Designing a minibinder against a Terrabacteria epoxide hydrolase

The target, an epoxide hydrolase from the Terrabacteria group, or possibly one domain of it: MTTTEEFMSALQNAESSKDPSGLVALHAGDVTLSNLTSKTWKGTEGAQEFWERYLGDFETIHSEFTHHHESGGQGVMEWNAKGKLKNGDDIEYRGVSIIEIKDGKVGAFRTYYDSAAFVNPAQD

The starting binder, 86 residues long: MTEKEKEDLREMLKDLRRMKIQALARIAELRRMFEAHYAKEEGGDDDDDDDDEEYEEYLEMMIKRAKKQIKDLEELKKIILKMLKQ

Structure prediction before any mutation:
Amino acid sequence: MTTTEEFMSALQNAESSKDPSGLVALHAGDVTLSNLTSKTWKGTEGAQEFWERYLGDFETIHSEFTHHHESGGQGVMEWNAKGKLKNGDDIEYRGVSIIEIKDGKVGAFRTYYDSAAFVNPAQD
Amino acid sequence: MTEKEKEDLREMLKDLRRMKIQALARIAELRRMFEAHYAKEEGGDDDDDDDDEEYEEYLEMMIKRAKKQIKDLEELKKIILKMLKQ
């Protein structure tokens, strides 16, 4: 099982259990993580915070990985996520994530998705 | 690399292209919303000045995020193209 496959499985386990500890354990001690915001999380503490914030946005969330490939120390993943926000709204959105692999661990994580899926477009 | 693996990477490239097109369309829509906001100067209420600034800042933030998404999608495209050259 590749590092990317381990990461995908650990992410799905974190989503179902609401416990990111197994997922965080796959991260290198000097990992960097980013999403669509301008913030970068760093290190094991940053990874814990990043995934806790992610899980905390949802009442339920499940990612289905539709394509992935690992080559040259990098893993790319395409996914479709379905769930329910804390306010009760259903959500479904797609995205792409990449990991950089360092000594069998996740050395960097970046993810890209349509953030508008989290905003209910109000009438003017 | 197998032909199946190459096909999977090419499908990901098509999906990245679709995401970029969606982000560009979102920027265009956000700019139209900004312009429509300005066009409503008549009937504006002075008591809503803070809400107007927050709305404009929100639109600008969403445009900035969409532009960052496009830049990052181009970086992912380069990574996948490099994988295809192996």

The site is mostly β-sheet. The target's strands contribute His67 to His69, Ser71, Gln74, Val76 to Glu78, Arg94 to Val96, Ile98, Arg110 and Tyr112, while its loops add Leu36 to Ser38, Tyr113 and Asp114. The binder lays two helices across this surface. All structures and binding effects described here are computed, and none has been measured.

Each step makes one or two substitutions in the template, the best binder so far, and is compared with it.

1. What happens with Asp15Ala + Ile80Val, one substitution in each helix? Result: predicted binding is greatly improved, and this design becomes the template. The binder's Asp15 forms a salt bridge with target Arg94 but also lies against the like-charged Glu78. Alanine gives up the bridge and stays beside Glu78 without the repulsion, which may be a good trade. Val80 only grazes target Val76, where isoleucine makes firm contact. Elsewhere, binder Met19 reaches target Tyr112 and binder Asp72 hydrogen-bonds to it. The binder loses the contacts of Met1 with target His69 and Leu76 with target Val96, along with Glu75's salt bridge to target Arg110. This step alone cannot apportion the credit.

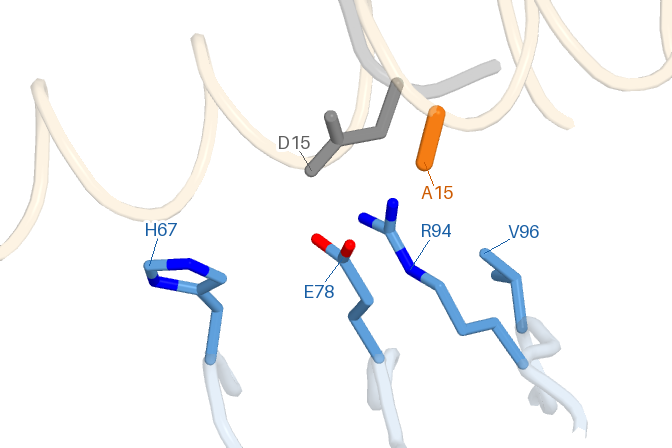
Asp15Ala beside target His67, Glu78, Arg94 and Val96, with the old side chain gray, the new one orange and target residues blue. Dashes in these pictures mark polar contacts in a single prediction; the description keeps to bonds found in a majority of the models.

2. How does Arg26Met, in helix 1, fare? Result: computed binding goes down, and the template stays. Arginine has no lasting contact with the target, whereas methionine touches target Ser115. The contacts do not explain the decline, but they show that adding one is no guarantee of progress.

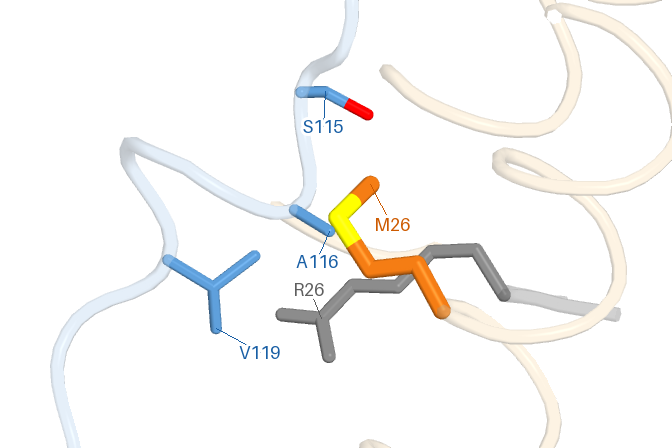
Arg26Met with target Ser115, Ala116 and Val119.

3. What does Arg18Met + Asp72Glu do across the two helices? Result: the variant is a poorer predicted binder and is set aside. Methionine removes a positive charge near target Arg94 but finds no steady partner. Glu72 still lies against target Tyr112, yet lacks the hydrogen bond made by aspartate, perhaps because the extra carbon misplaces the carboxylate. Binder Met1 regains target His69. Either substitution could be responsible.

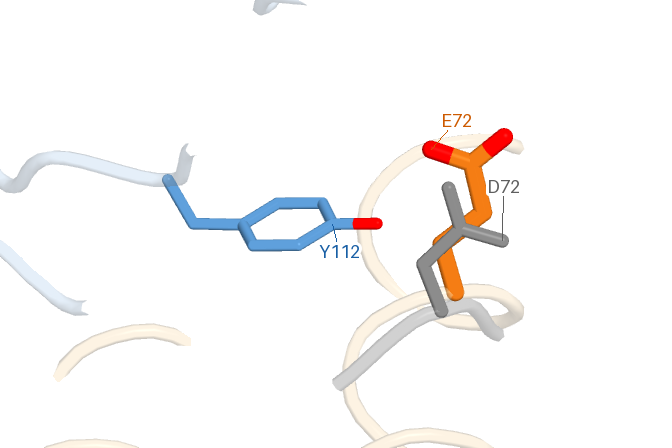
Asp72Glu next to target Tyr112.

4. What follows from Glu11Leu + Arg18Ile, both in helix 1? Result: predicted binding is sharply reduced, so the template is retained. In the template, binder Glu11 rests against target His67 and binder Arg18 lies near target Arg94. With both charged side chains made hydrophobic, the binder cannot be placed reliably on the target, leaving no new contacts to interpret.

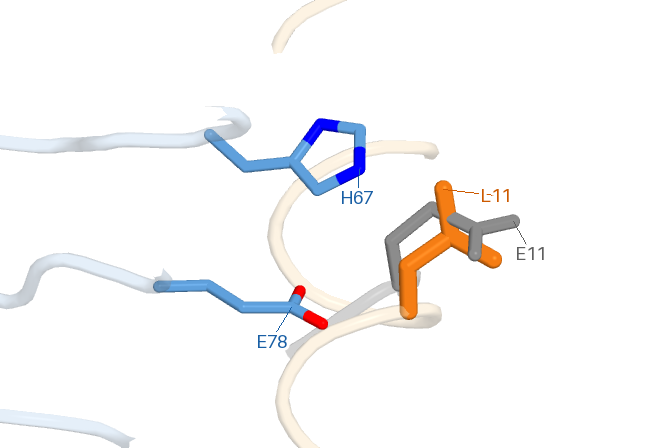
Glu11Leu with target His67 and Glu78.

5. What is the effect of Arg18Ser alone? Result: computed binding goes down steeply, and serine is not adopted. The like-charge pairing with target Arg94 disappears, and serine hardly reaches that residue. Binder Met19 and Asp72 lose, respectively, their contact and hydrogen bond with target Tyr112, although binder Met1 and Leu76 recover target His69 and Val96. A large side chain at 18 may help seat the binder, outweighing any repulsion.

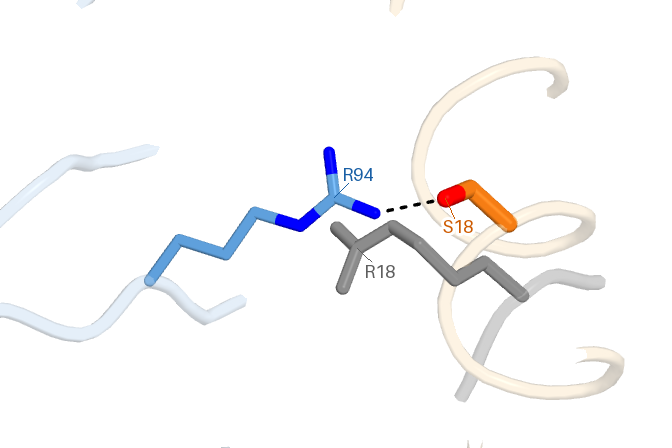
Arg18Ser next to target Arg94.

6. How does the binder respond to Gln22Glu in helix 1 + Leu76Tyr in helix 2? Result: it is a much poorer predicted binder, and neither substitution is kept. Binder Gln22 touches target Asp114; glutamate gains a salt bridge to target Arg94 but puts a negative charge near that aspartate. Tyrosine keeps leucine's contacts with target Ile98 and Tyr112, adds Val96 and Thr111, and hydrogen-bonds to the Thr111 backbone. Meanwhile, binder Met12 loses target His68, and binder Asp72 loses its hydrogen bond to target Tyr112. Charge repulsion or a bulky ring displacing its neighbours could each account for the outcome.

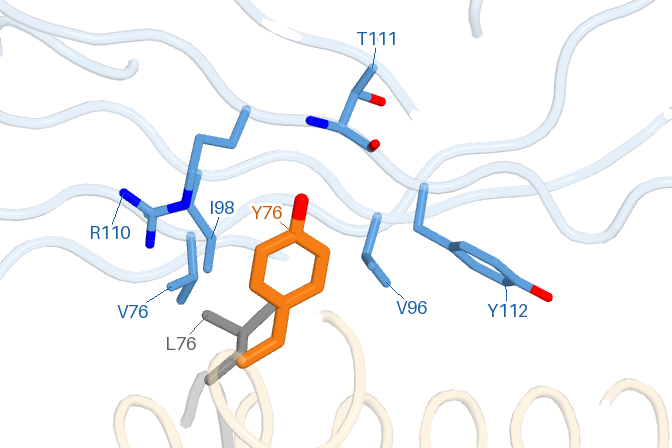
Leu76Tyr among target Val76, Val96, Ile98, Arg110, Thr111 and Tyr112.

7. What comes of Arg65Glu + Met83Gly, both in helix 2? Result: predicted binding is heavily reduced, and the template stands. Binder Arg65 brushes the target loop from Leu36 to Ser38, while binder Met83 lies across target His69, Gln74 and Val76. The variant has no dependable modelled position. Glycine removes a whole side chain and tends to destabilize helices, making it a plausible cause, though the charge reversal may also matter.

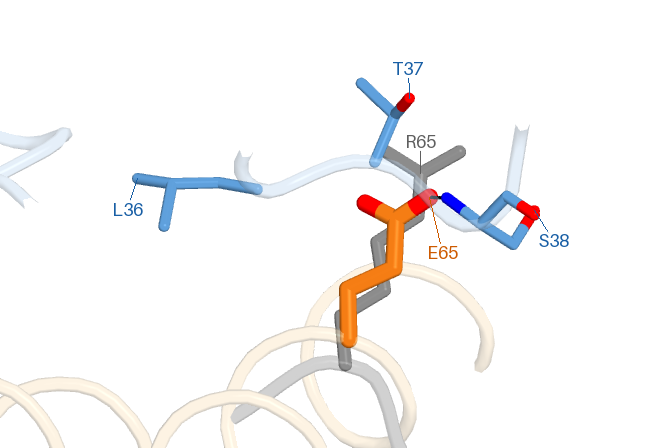
Arg65Glu near target Leu36, Thr37 and Ser38.

8. What does Glu11Leu do by itself? Result: computed binding goes down, though less than in step 4, and glutamate stays. Leucine still contacts target His67, and binder Met83 picks up target Ser71. With the contact preserved, the likely issue is chemistry: a polar side chain may suit this histidine and the surrounding water better.

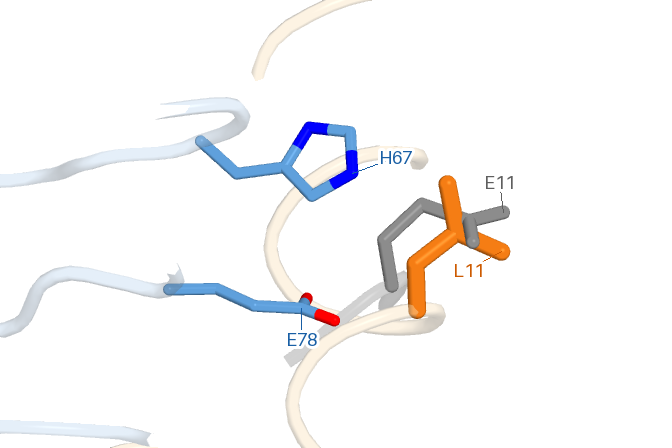
Glu11Leu, made alone, beside target His67 and Glu78.

9. What about the charge reversal Glu5Lys, early in helix 1? Result: this is a poorer predicted binder, so the template is unaltered. Both side chains lie against target His69, and the contacts give no clear reason. Histidine can donate a hydrogen bond or carry a positive charge, which may favor an acidic neighbour.

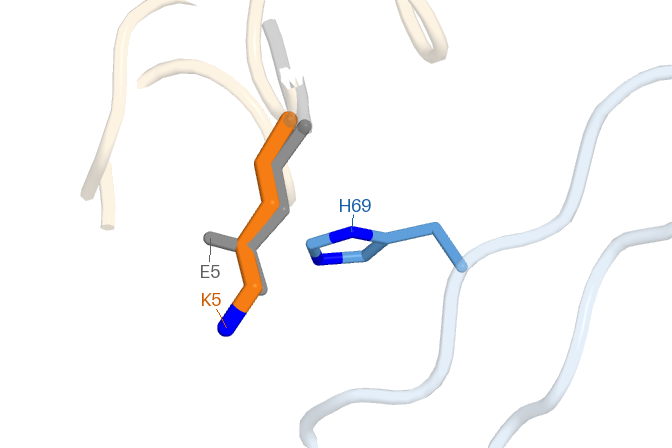
Glu5Lys next to target His69.

10. How does Leu76Ile, an exchange of isomers in helix 2, turn out? Result: predicted binding is strongly reduced, and leucine remains. Isoleucine touches the same target residues, Ile98 and Tyr112. However, binder Met19 loses target Tyr112 and binder Ile79 loses target Ile98, while binder Met1 gains target His69. Isoleucine branches closer to the backbone, and the disturbed neighbours suggest that shape matters here as well as hydrophobicity.

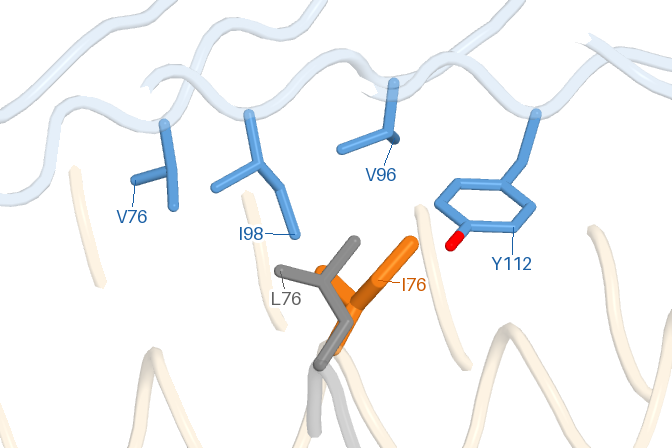
Leu76Ile among target Val76, Val96, Ile98 and Tyr112.

11. What happens when helix 1 receives Leu16Phe + Gln22Lys? Result: computed binding goes down a long way, and both are discarded. Phenylalanine keeps leucine's contact with target Val96, and lysine turns glutamine's contact with target Asp114 into a salt bridge. Binder Leu73, though, loses target Tyr112. The larger ring may crowd the interface, but its effect cannot be separated from that of lysine.

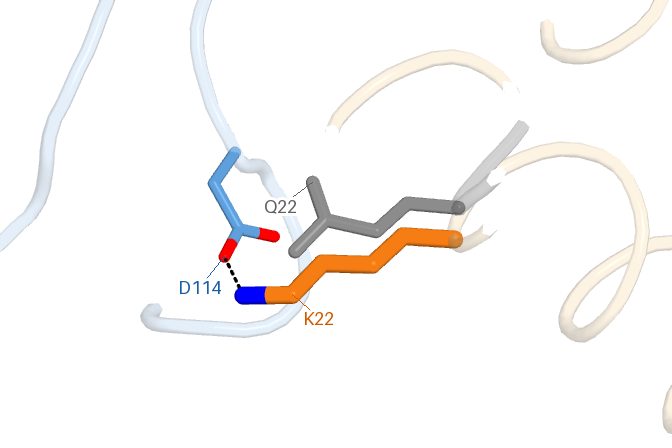
Gln22Lys next to target Asp114.

12. Where does Glu11Gln lead? Result: predicted binding is essentially unchanged, and the template keeps Glu11. Glutamine contacts target His67 just as glutamate does. Read alongside step 8, this suggests that the position benefits from polarity without needing a negative charge.

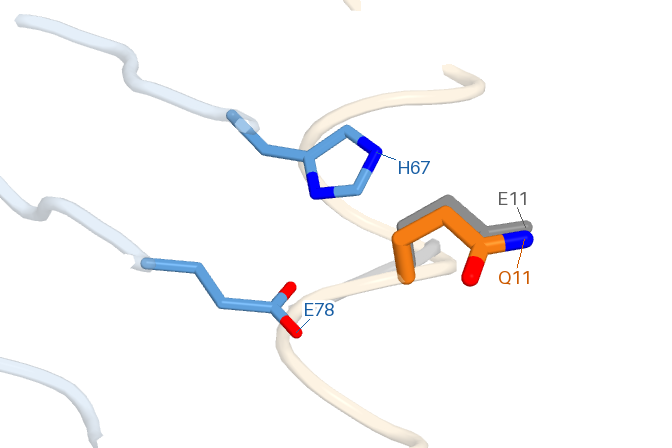
Glu11Gln with target His67 and Glu78.

13. What does Ala15Met do in helix 1? Result: computed binding stays about level, so alanine is retained. Methionine extends beyond target Glu78 to Arg94, Gly95 and Val96, and binder Leu76 also regains target Val96. The position evidently has room for a longer neutral side chain, but filling it brings no clear predicted benefit.

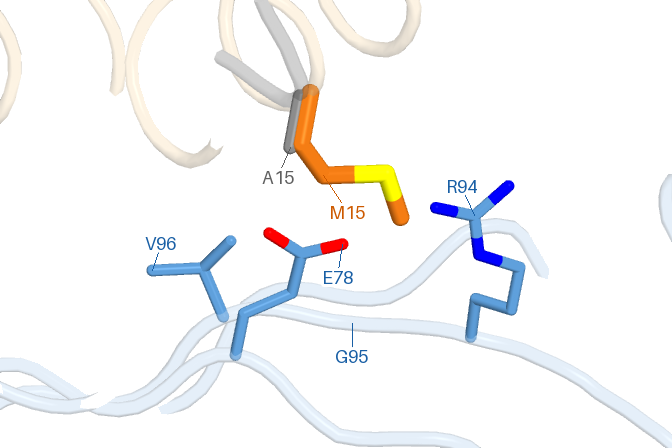
Ala15Met with target Glu78, Arg94, Gly95 and Val96.

14. What is the effect of Val80Ile, which restores the starting residue in helix 2? Result: the variant is a better predicted binder and becomes the template. Isoleucine's extra carbon turns a glancing contact with target Val76 into a firm hydrophobic one. Binder Met12 also gains target Glu78, and binder Met83 gains target Ser71. The template now differs from the start only by Asp15Ala, so the gain in step 1 can be credited to that substitution, probably through relief of repulsion from target Glu78.

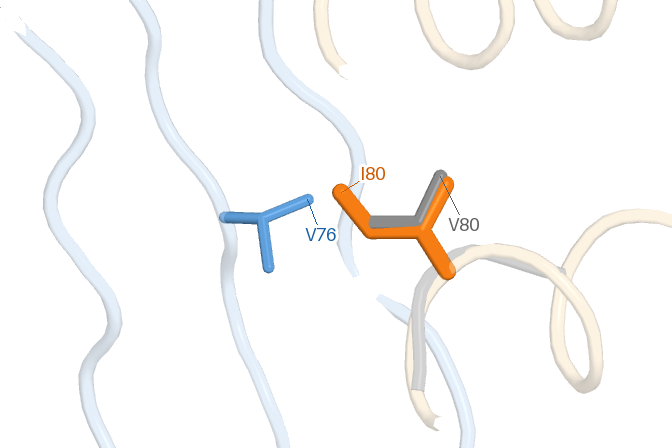
Val80Ile next to target Val76.

15. How does Glu5Val + Glu11Leu fare in helix 1? Result: predicted binding is greatly reduced, and the template from step 14 stays. The two binder glutamates lie against target His69 and His67, respectively; without them, the modelled arrangement becomes too uncertain to read. This fits a preference for polar partners beside the histidines, although Glu5Val is not tested alone.

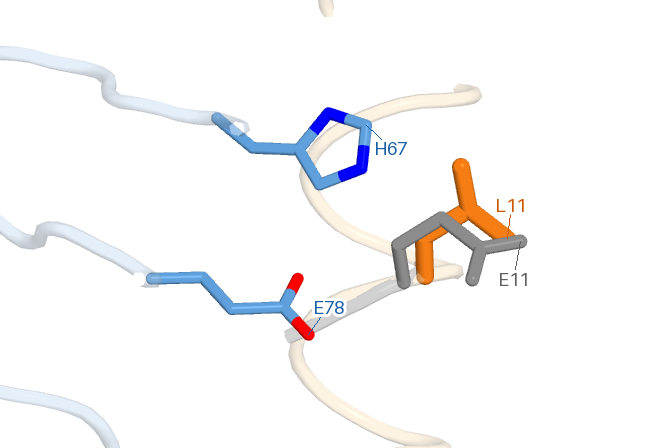
Glu11Leu, from the paired variant, with target His67 and Glu78.

16. What follows from Met19Leu + Glu42Lys, both in helix 1? Result: computed binding goes up, and both substitutions enter the template. Leucine keeps methionine's contacts with target Val96, Tyr112 and Tyr113, and its less flexible side chain may fit this hydrophobic patch at lower cost. Neither residue at 42 has a steady target contact, so any effect there is presumably indirect, through overall charge or helix stability. Binder Arg65 now rests against target Thr37 and hydrogen-bonds to Ser38. The gain belongs to the pair, since neither is tried separately.

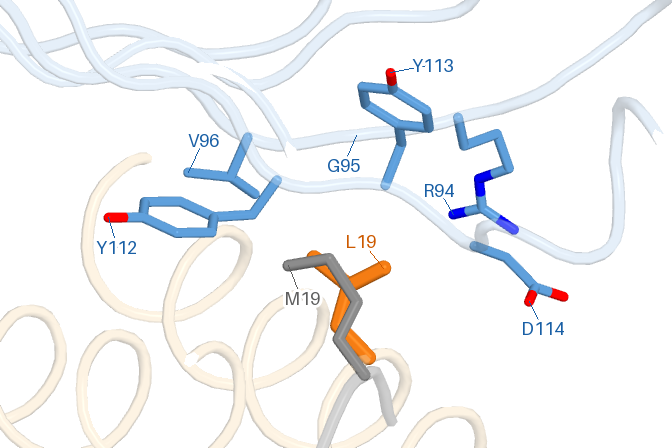
Met19Leu among target Arg94, Gly95, Val96, Tyr112, Tyr113 and Asp114.

17. What does Met12Ile + Arg18Trp do to helix 1? Result: predicted binding is about the same, and the template is kept. Isoleucine retains target His67, His68 and Val76, trading Met77 and Glu78 for Val96. In this template, binder Arg18 touches target Arg94 and forms a salt bridge with Glu78. Tryptophan gives up that bridge and the like-charge pairing, and lies against target Arg94 and Asp114. Binder Leu19 adds target Gly95. Bulk may partly stand in for charge at 18, or the two substitutions may offset each other.

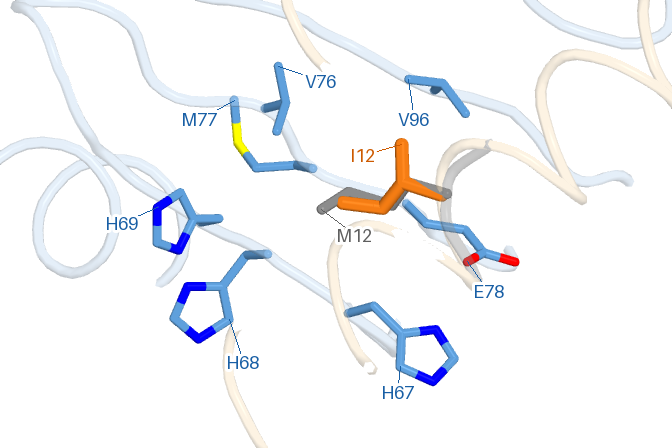
Met12Ile with target His67, His68, His69, Val76, Met77, Glu78 and Val96.

18. What comes of Glu29Arg in helix 1? Result: computed binding holds roughly steady, and the substitution is not taken up. Neither side chain makes lasting contact with the target, which probably explains why reversing the charge matters so little.

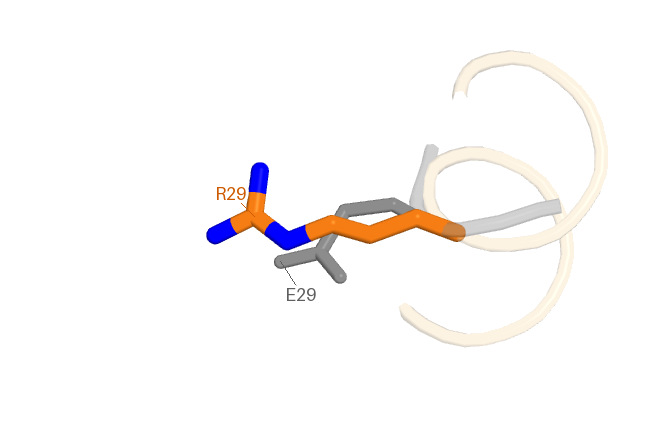
Glu29Arg, with no target residue close enough to be drawn.

The best design is the template from step 16, carrying Asp15Ala + Met19Leu + Glu42Lys. It is a far better predicted binder than the start, and its interface is modelled with confidence.

Its sequence: MTEKEKEDLREMLKALRRLKIQALARIAELRRMFEAHYAKEKGGDDDDDDDDEEYEEYLEMMIKRAKKQIKDLEELKKIILKMLKQ

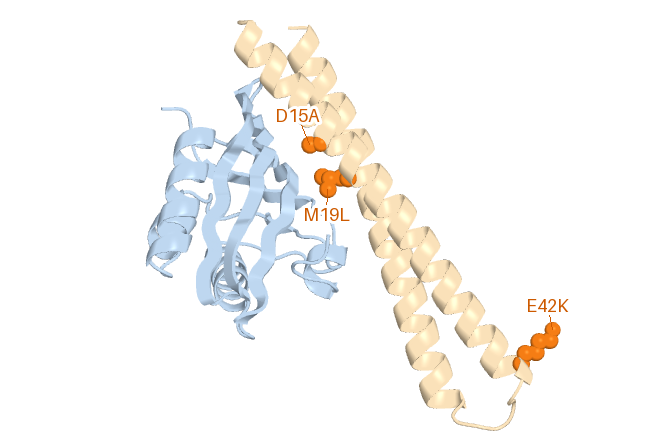
The whole final complex, with the target pale blue, the binder pale orange and side chains that differ from the start as orange spheres.

For this target, the predictions favor a closely fitted hydrophobic centre. Binder Met12, Leu16 and Leu19 in helix 1, with Leu73, Leu76, Ile79, Ile80 and Met83 in helix 2, cover the surface around target Val76, Val96, Ile98 and Tyr112. Shape counts: leucine is preferred to isoleucine at 76, and isoleucine to valine at 80. Binder position 15, beside target Glu78, does well with a neutral residue, either alanine or methionine.

Around that centre, the predictions favor polar partners: binder Glu5 at target His69, glutamate or glutamine at binder position 11 beside target His67, and a large residue such as arginine at binder position 18 near target Glu78 and Arg94. The best design also keeps binder Gln22 against target Asp114 and hydrogen bonds from binder Arg65, Gln69, Asp72 and Gln86 to target Ser38, the Tyr113 backbone, Tyr112 and Ser71, respectively.

In the binder, the predictions argue against aspartate at 15, lysine at 5, leucine at 11, serine at 18 and methionine at 26. Aromatic rings at 16 or 76, charges at 22, glutamate at 65 or 72 and glycine at 83 are suspect, but appear only in pairs. Several poorer predicted binders gain a contact or salt bridge while losing an interaction with target Tyr112, so judge each substitution by what it disturbs as well as what it adds.